Engineer: The target is the CRISPR-associated protein Cas6 C-terminal domain-containing protein from an unclassified Methanothrix, possibly just one domain of it: MLEKGALMVEEATSNTRSFEELLMDAGRVACPFVEFEFVSPACIQYKNTKVSEMFPHREAVFSSLLAKWNAVCPEELKMSLERDEMARYLMEEPLSYETHSAMVNTVFDKTKGHPRPILKQGFQGRCRYIFAKNAPKDVRNAVLALAGFAEYSGVGSAVARGCGAVRVKMEVVK

The starting design is a 74-residue minibinder: MLPVTPEERQLVVDIVLEYFPDPHILIDEFLLDARTPDGRRLRYRVRGAIVYEDPDGKKRLPGPNILKSIRPLN

The predicted pose of the binder on its target:
């Protein structure tokens, strides 16, 4: 039994996986698509702005996952996947989605001389990311590894506050 | 499912990080059965990724998914 601040630990059990296992599993399957269910709002900010993606855009989702993967994986397992490859070899098939947006402020853009809104936005729902027939194997493997990683990392910002929780299904072709 | 305060979340994160000495681990499920000083029996289910946080070399569990429930008496 361990004590930790205001909690007395009575029992702890764990089940873990490695980044290598995700990569190996990705290389062993043939999937025509991956299906994401965004269980809580995914809030993906565009660059250094407060503007969020309103749609589960393939580049936004997988760039978020790629950044998270490369931030936490072992150095030798860092992955390269270009936004152009995401754009070229995947297609979104939204099955359902909702937006969660609020205009939180309007700021005057001194450079352009006009007001613009600041929105805090996210999306939920289900979306399939379908591989193009000509998607290279390495692109497929990277996307599948990131998809398997998504349930651990979440998608977008504020995951610690419950945003961007996902469930992912990979349909294996027999 | 019960709400988790920021302070409670940090306590759970600190416990998880003590159980895993190495970074670069994916926690598929960490079940933590705990008791509060006032006797409440709680269970936390944690999922996430462990990474070292520079510059001090401290480990962290960025953005873990933590679910909280009341544990029944045995």
């Amino acid at each position: 039994m361990l004590e930790k601040g205001a909690l007395m630990v009575e029992e702890a059990t764990s089940n873990t996986r490695s980044f290598e296992e995700l990569l190996m599993d990705a290389g062993r399957v043939a999937c025509p698509f991956v299906e994401f269910e965004f269980v809580s709002p995914a809030c993906i900010q565009y660059k250094n702005t407060k503007v969020s993606e309103m749609f589960p855009h393939r580049e936004a989702v997988f760039s978020s996952l790629l950044a998270k993967w490369n931030a936490v994986c072992p150095e030798e397992l860092k992955m390269s996947l270009e936004r152009d490859e995401m754009a070229r070899y995947l297609m979104e098939e939204p099955l359902s989605y909702e937006t969660h947006s609020a205009m939180v402020n309007t700021v005057f853009d001194k450079t352009k001389g006009h007001p613009r809104p600041i929105l805090k936005q996210g999306f939920q729902g289900r979306c399939r990311y379908i591989f193009a027939k000509n998607a290279p194997k390495d692109v497929r493997n990277a996307v599948l590894a990131l998809a398997g990683f998504a349930e651990y990392s979440g998608v977008g910002s504020a995951v610690a506050r419950g945003c961007g929780a996902v469930r992912v299904k990979m349909e294996v072709v027999k | 499912m019960l709400p988790v305060t920021p302070e409670e979340r940090q306590l759970v994160v600190d416990i998880v990080l003590e159980y895993f000495p190495d970074p670069h681990i994916l926690i598929d499920e960490f079940l933590l059965d705990a008791r509060t000083p006032d006797g409440r029996r709680l269970r936390y289910r944690v999922r996430g990724a462990i990474v070292y946080e520079d510059p001090d070399g401290k480990k962290r569990l960025p953005g873990p998914n933590i679910l909280k429930s009341i544990r029944p008496l045995n």

How does it sit?

Analyst: Every structure and binding effect here is predicted by computation, not measured. The binder's first strand pairs backbone to backbone with the target between Met8 and Arg17. Binder Leu26 nestles against target Phe19, Leu22, Phe149 and Tyr152, while the binder's first helix covers target Leu7 and Val9. Binder arginines form salt bridges with target Glu10 and Glu151.

Engineer: What does L11Q+P55E do to the binder?

Analyst: It ranks better and becomes the baseline. In the first helix, Gln11 keeps leucine's contact with target Leu7, adds a hydrogen bond to that residue's backbone and reaches target Ala6. Loop position 55 has no lasting contact either way. The amide plausibly helps, but neither mutation is tested alone.

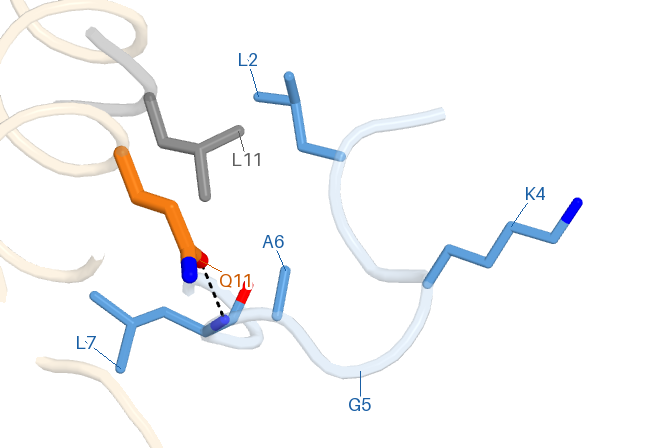
L11Q beside target Ala6 and Leu7, with the old side chain gray, the new one orange and target residues blue. In every panel, a dashed line is a polar contact in that particular model; the text goes by what most predictions agree on, which may be fewer bonds.

Engineer: And D54M+L61T+P62R?

Analyst: Predicted binding is reduced, so the baseline stays. In the binder's third strand, Pro62 rests on target Ser153 and Leu61 grazes target Val159 and Ala160. Their replacements hold no steady contact, and binder Ala49 loses its backbone bond to target Tyr152. Position 54 stays off the interface.

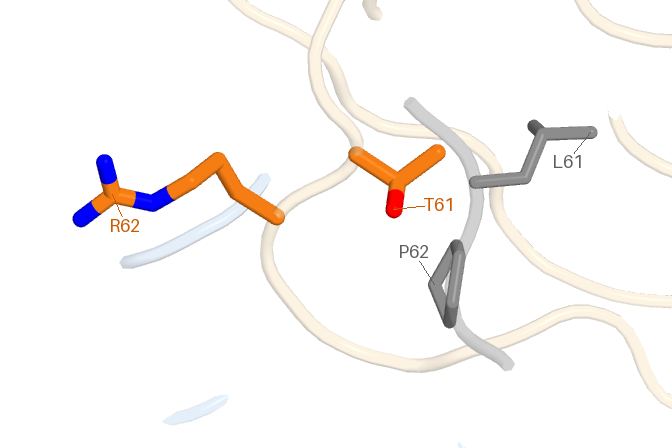
P62R and L61T, with the old binder overlaid on the new pose and no target residue near enough to draw.

Engineer: How about H24Y+A49N?

Analyst: This mutant ranks worse. On the first strand, Tyr24 still meets target Cys73 and Pro74 but lacks histidine's hydrogen bond to the target's Val72 backbone. On the second, Asn49 gives up alanine's backbone bond and packing with target Tyr152. Either loss could matter.

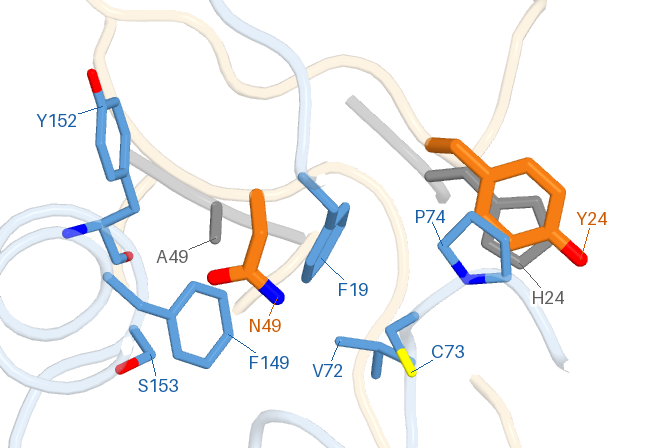
H24Y and A49N near target Val72, Cys73, Pro74 and Tyr152.

Engineer: What happens with L32S?

Analyst: It is predicted to be severely damaging. Leu32, on the pairing strand, lies against target Val9, and with serine the binder has no reliable placement. A small polar side chain probably cannot supply the hydrophobic cover this stretch needs.

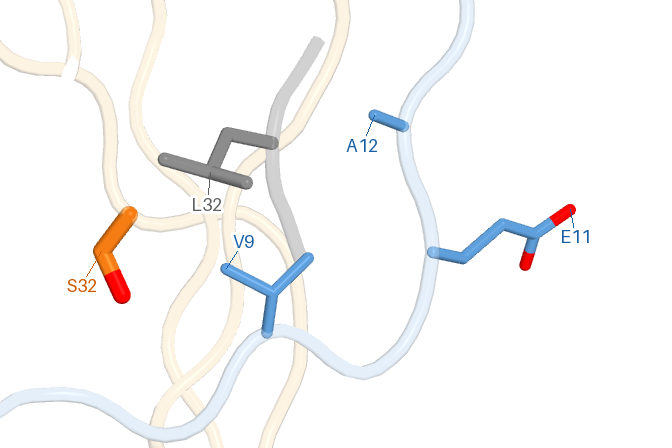
L32S overlaid on the earlier pose, beside target Val9, Glu11 and Ala12.

Engineer: And R9I+L32Y+R35M?

Analyst: That ranks far worse. On the first strand, Met35 keeps the backbone bond to target Met8 but, being neutral, loses arginine's salt bridge to target Glu10. The bulkier Tyr32 touches target Val9 and Ala12, while helix position 9 remains peripheral. The lost charge and added bulk are both plausible causes.

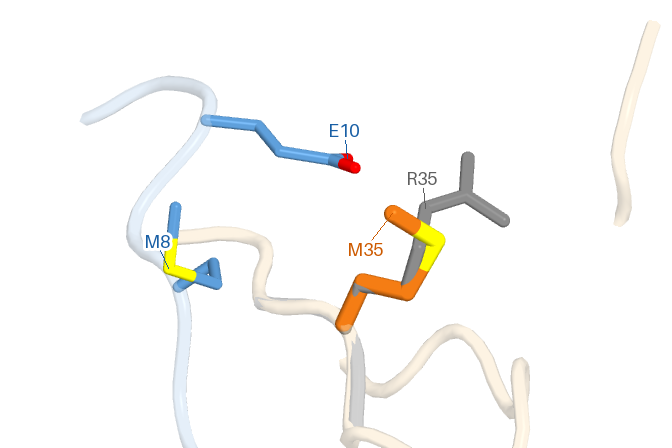
R35M near target Met8 and Glu10, with the old binder overlaid on the new pose.

Engineer: What about I15L+V51H?

Analyst: It is predicted to bind more weakly. Helix position 15 still touches target Val9, while second-strand position 51 trades target Ser153 for Val72. Binder Gln11 loses its hydrogen bond to target Leu7, and binder Tyr44 its packing there, suggesting a disturbed fit around that leucine.

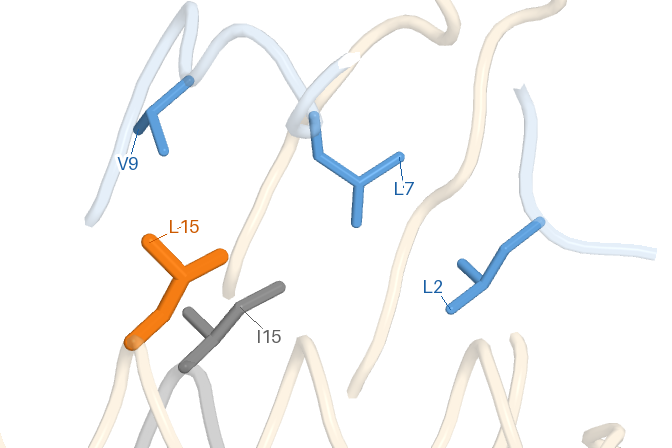
I15L with target Leu2, Leu7 and Val9.

Engineer: How does P23F+L26H+R35H fare?

Analyst: Predicted binding is greatly reduced, and no dependable pose emerges. Loop residue Pro23 only skims the target, but Leu26 occupies the hydrophobic patch around target Phe19, and Arg35 pairs with target Glu10. Polar, mostly neutral histidine is probably a poor substitute for either.

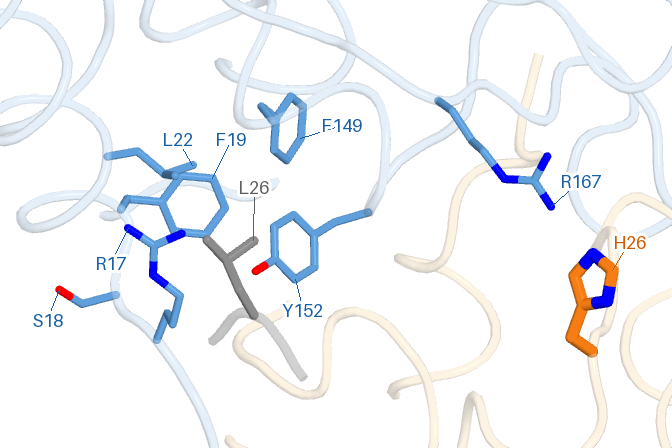
L26H overlaid on the earlier pose, among target Phe19, Leu22, Phe149 and Tyr152.

Engineer: And G48N?

Analyst: This mutation is predicted to boost binding and joins the baseline. Gly48, on the second strand, just brushes target Tyr152, whereas asparagine has a side chain to lay against target Glu151. That added surface may explain the gain, which comes despite binder Arg47 losing its salt bridge to the same glutamate.

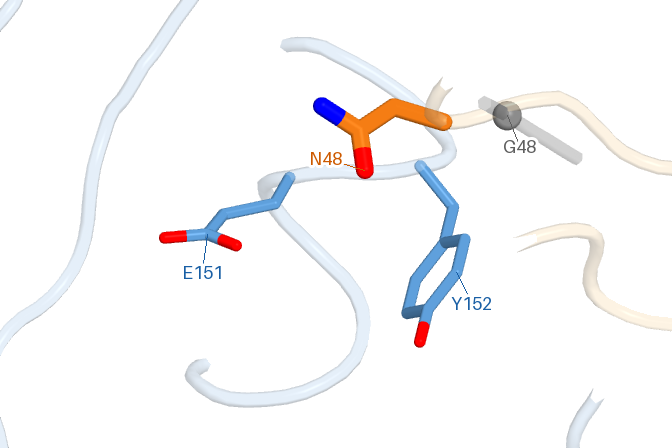
G48N beside target Glu151 and Tyr152.

Engineer: What does Y19H+K58E do?

Analyst: Predicted binding is essentially unchanged, and the pair is not kept. In the helix, His19 meets target Ala12 more lightly than tyrosine does, apparently at little cost. Third-strand position 58 makes no steady contact with either charge.

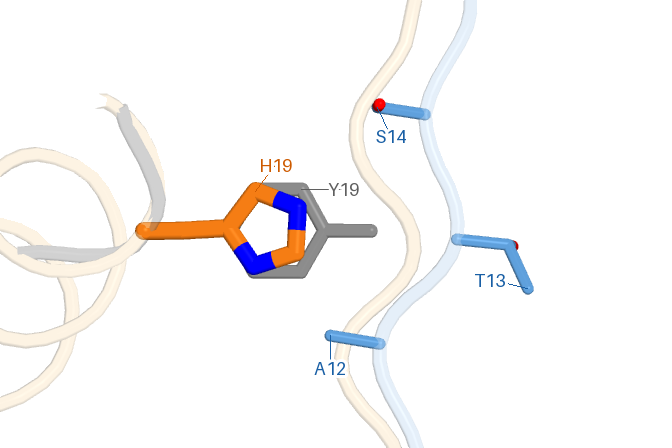
Y19H near target Ala12, Thr13 and Ser14.

Engineer: How about D28N+R35H+Y44E?

Analyst: It ranks far worse, with no trustworthy pose. In the baseline, first-strand Asp28 hydrogen-bonds to target Asn15 and Tyr152, Arg35 pairs with target Glu10, and second-strand Tyr44 covers target Leu7. Each mutation alters the charge at a contact, and their effects cannot be separated.

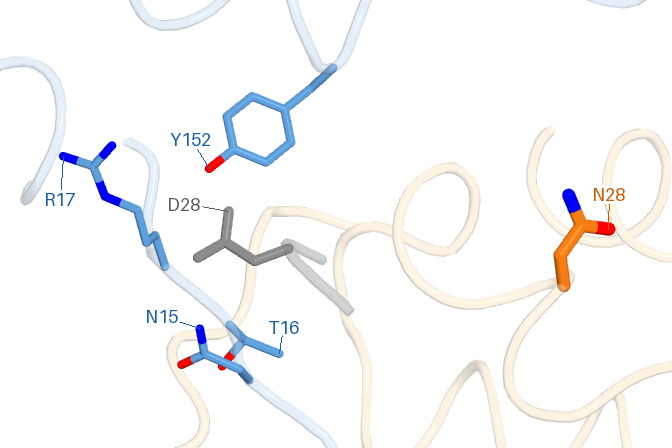
D28N overlaid on the earlier pose, with target Asn15, Arg17 and Tyr152.

Engineer: And Y19H+H24Y+P62K?

Analyst: This mutant is predicted to bind more tightly, and all three mutations enter the baseline. Tyr24 replaces the hydrogen bond to target Val72 with packing, while staying against target Phe19, Cys73 and Pro74. His19 retains target Ala12, and Lys62 only grazes target Val72. A larger ring may suit that nonpolar patch, but H24Y ranks worse alongside A49N, so it cannot take the credit alone.

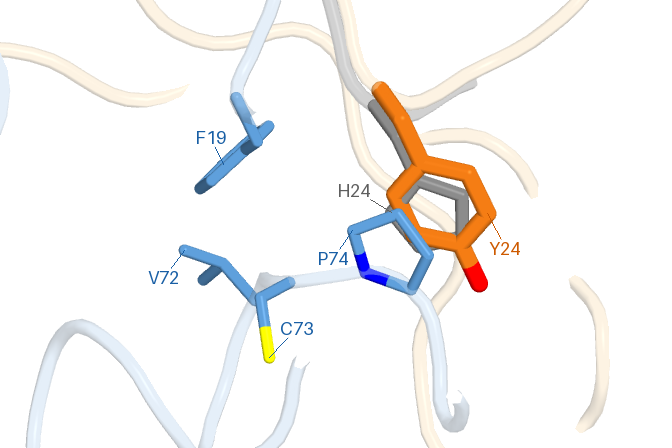
H24Y against target Phe19, Val72, Cys73 and Pro74.

Engineer: What happens with F20Q+D33P+D38N?

Analyst: It is predicted to diminish binding. On the pairing strand, Pro33 has no amide hydrogen to donate, and the backbone bond to target Glu11 disappears. In the loops, Gln20 swaps packing against target Ser14 and Thr16 for a hydrogen bond to that serine, and Asn38 removes a like charge near target Glu3. Any relief from repulsion seems outweighed.

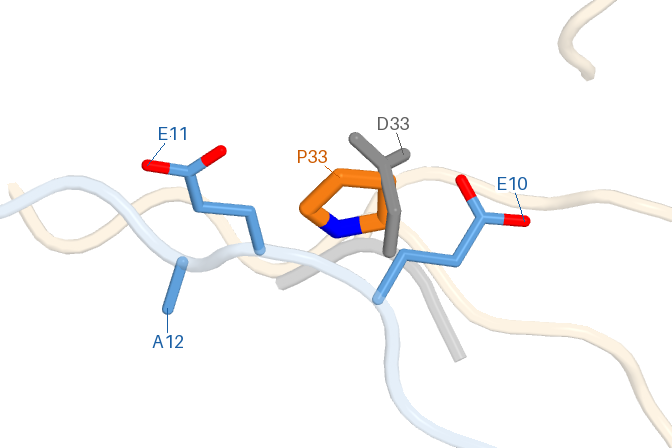
D33P alongside target Glu10, Glu11 and Ala12.

Engineer: And L26E+A34V?

Analyst: The pair ranks worse. Glu26 gains a salt bridge with target Arg17 but loses contact with target Ser18 and Phe149. Further along the strand, Val34 touches target Val9 as well as Leu7. Putting a charge in the hydrophobic patch probably costs more than these gains repay.

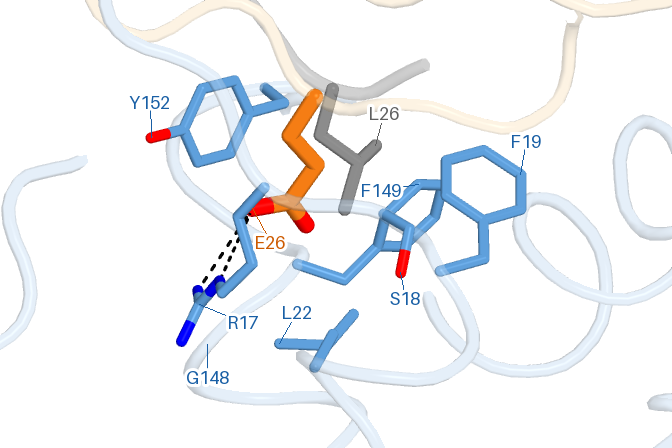
L26E among target Arg17, Phe19, Leu22, Phe149 and Tyr152.

Engineer: What about L32I+T36V+L67I?

Analyst: Predicted binding is sharply reduced, and the binder's placement becomes uncertain. In the baseline, Leu32 meets target Val9, Thr36 on the same strand meets target Leu2, and loop residue Leu67 lies on target Ala160 and Arg161. Isoleucine branches closer to the backbone and may fit less well, but no single cause is isolated.

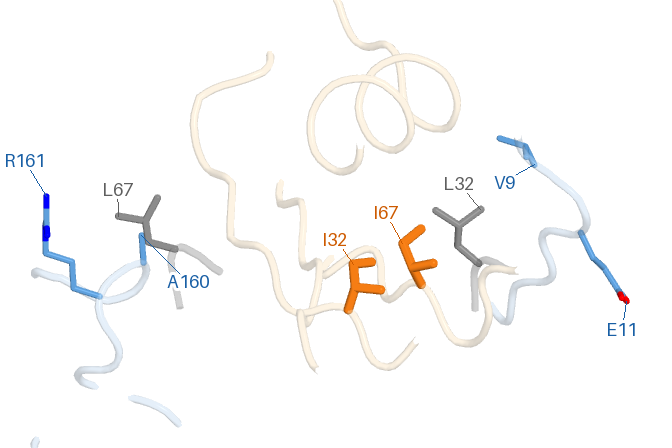
L67I and L32I overlaid on the earlier pose, with target Val9, Glu11, Ala160 and Arg161.

Engineer: How does L26I+Y44E fare?

Analyst: It is predicted to be very damaging, leaving no credible pose. Ile26 reshapes the side chain facing the target's aromatic patch, and Glu44 puts a charge where tyrosine covers target Leu7. Both mutants containing Y44E rank far worse, though both carry other suspects.

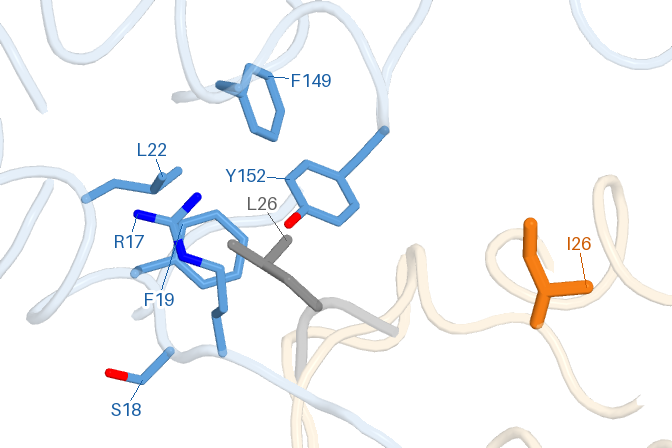
L26I overlaid on the earlier pose, near target Phe19, Leu22, Phe149 and Tyr152.

Engineer: And I27L?

Analyst: It ranks far worse. First-strand Ile27 only brushes the target, whereas Leu27 presses on target Tyr152. The pose shifts, and binder Asp28 loses its hydrogen bond and packing with that tyrosine. Isoleucine, which favors strands, may hold this segment in position.

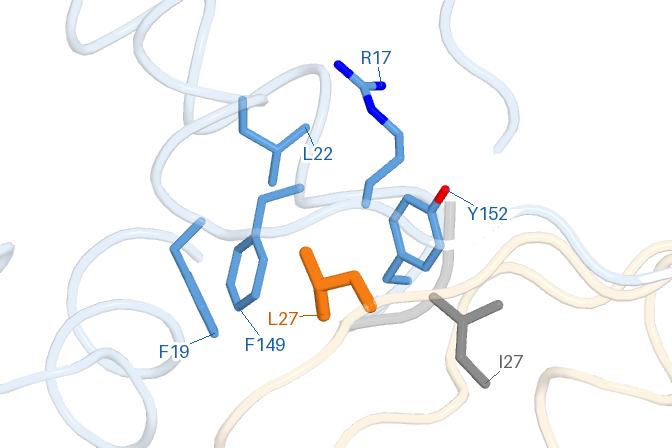
I27L near target Phe19, Phe149 and Tyr152, with the old binder overlaid on the new pose.

Engineer: What does I66V do?

Analyst: It is predicted to be tolerated, ranking about the same, and the baseline stays. Loop residue Ile66 has packing and a backbone bond with target Ala160, while valine has no steady contact. The contacts don't explain why that loss costs so little.

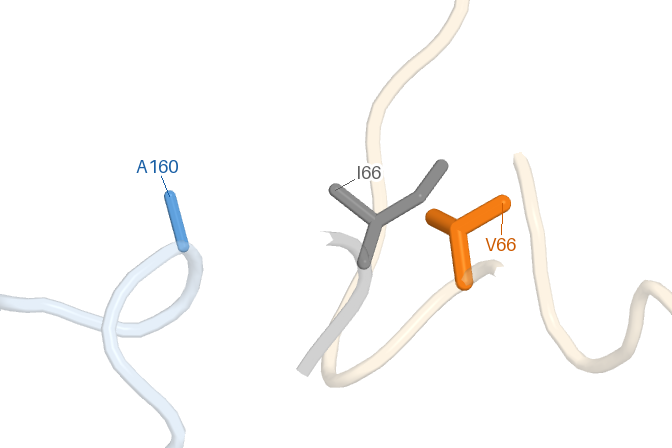
I66V beside target Ala160.

Engineer: And L32V+D33E+K68R?

Analyst: This mutant is predicted to bind more weakly. The smaller Val32 still touches target Val9, and Glu33 keeps both the backbone pairing and the like charge near target Glu11. In the loop, Arg68 loses lysine's packing and hydrogen bond with target Arg161. That loss or thinner cover at position 32 could be responsible.

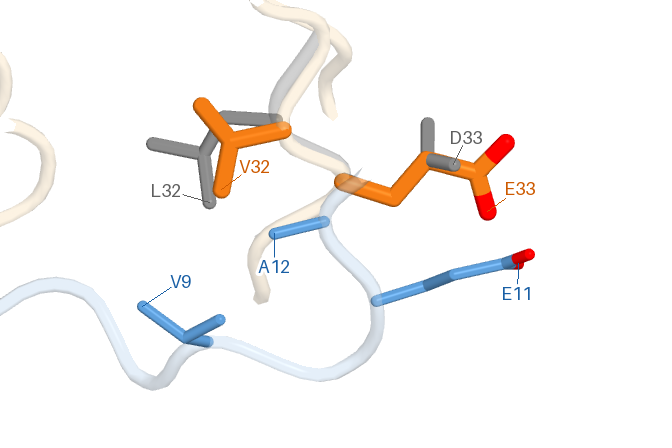
D33E and L32V with target Val9, Glu11 and Ala12.

Engineer: Which design is best overall?

Analyst: The one carrying L11Q+Y19H+H24Y+G48N+P55E+P62K, which ranks far better than the start and has a confidently predicted interface: MLPVTPEERQQVVDIVLEHFPDPYILIDEFLLDARTPDGRRLRYRVRNAIVYEDEDGKKRLKGPNILKSIRPLN

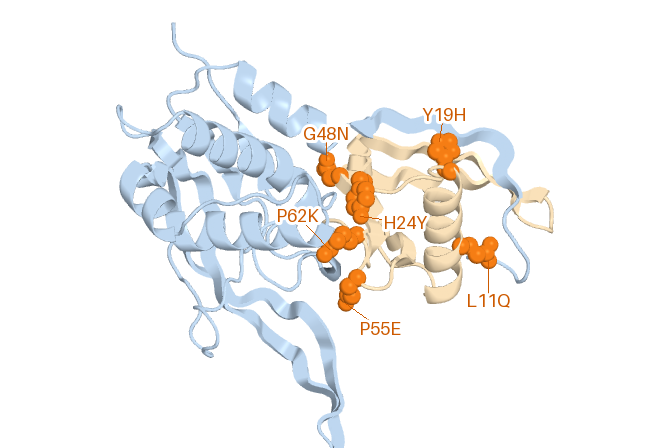
The final complex, with the target pale blue, the binder pale orange and side chains that differ from the start as orange spheres.

Engineer: So what does this target want from a binder?

Analyst: The predictions favor a strand paired along target Met8 to Arg17, with carefully shaped hydrophobic support: binder Leu26 against target Phe19, Leu22, Phe149 and Tyr152, binder Ile27 beside it, and binder Leu32 on target Val9. Single mutations support Ile27 and Leu32, while the case for Leu26 rests on combinations. The same caution applies to keeping binder Asp28 by target Tyr152, binder Arg35 by target Glu10 and binder Tyr44 on target Leu7.

Around that core, they favor binder Asn48 against target Glu151. The best design also has Gln11 bonding to the target's backbone and Tyr24 on target Val72 to Pro74, though neither is tested alone. The predictions argue against serine at binder position 32 and, less directly, against polar residues at 26, proline at 33, losing the positive charge at 35 and an acid at 44. They also warn against treating leucine and isoleucine as interchangeable along the pairing strand.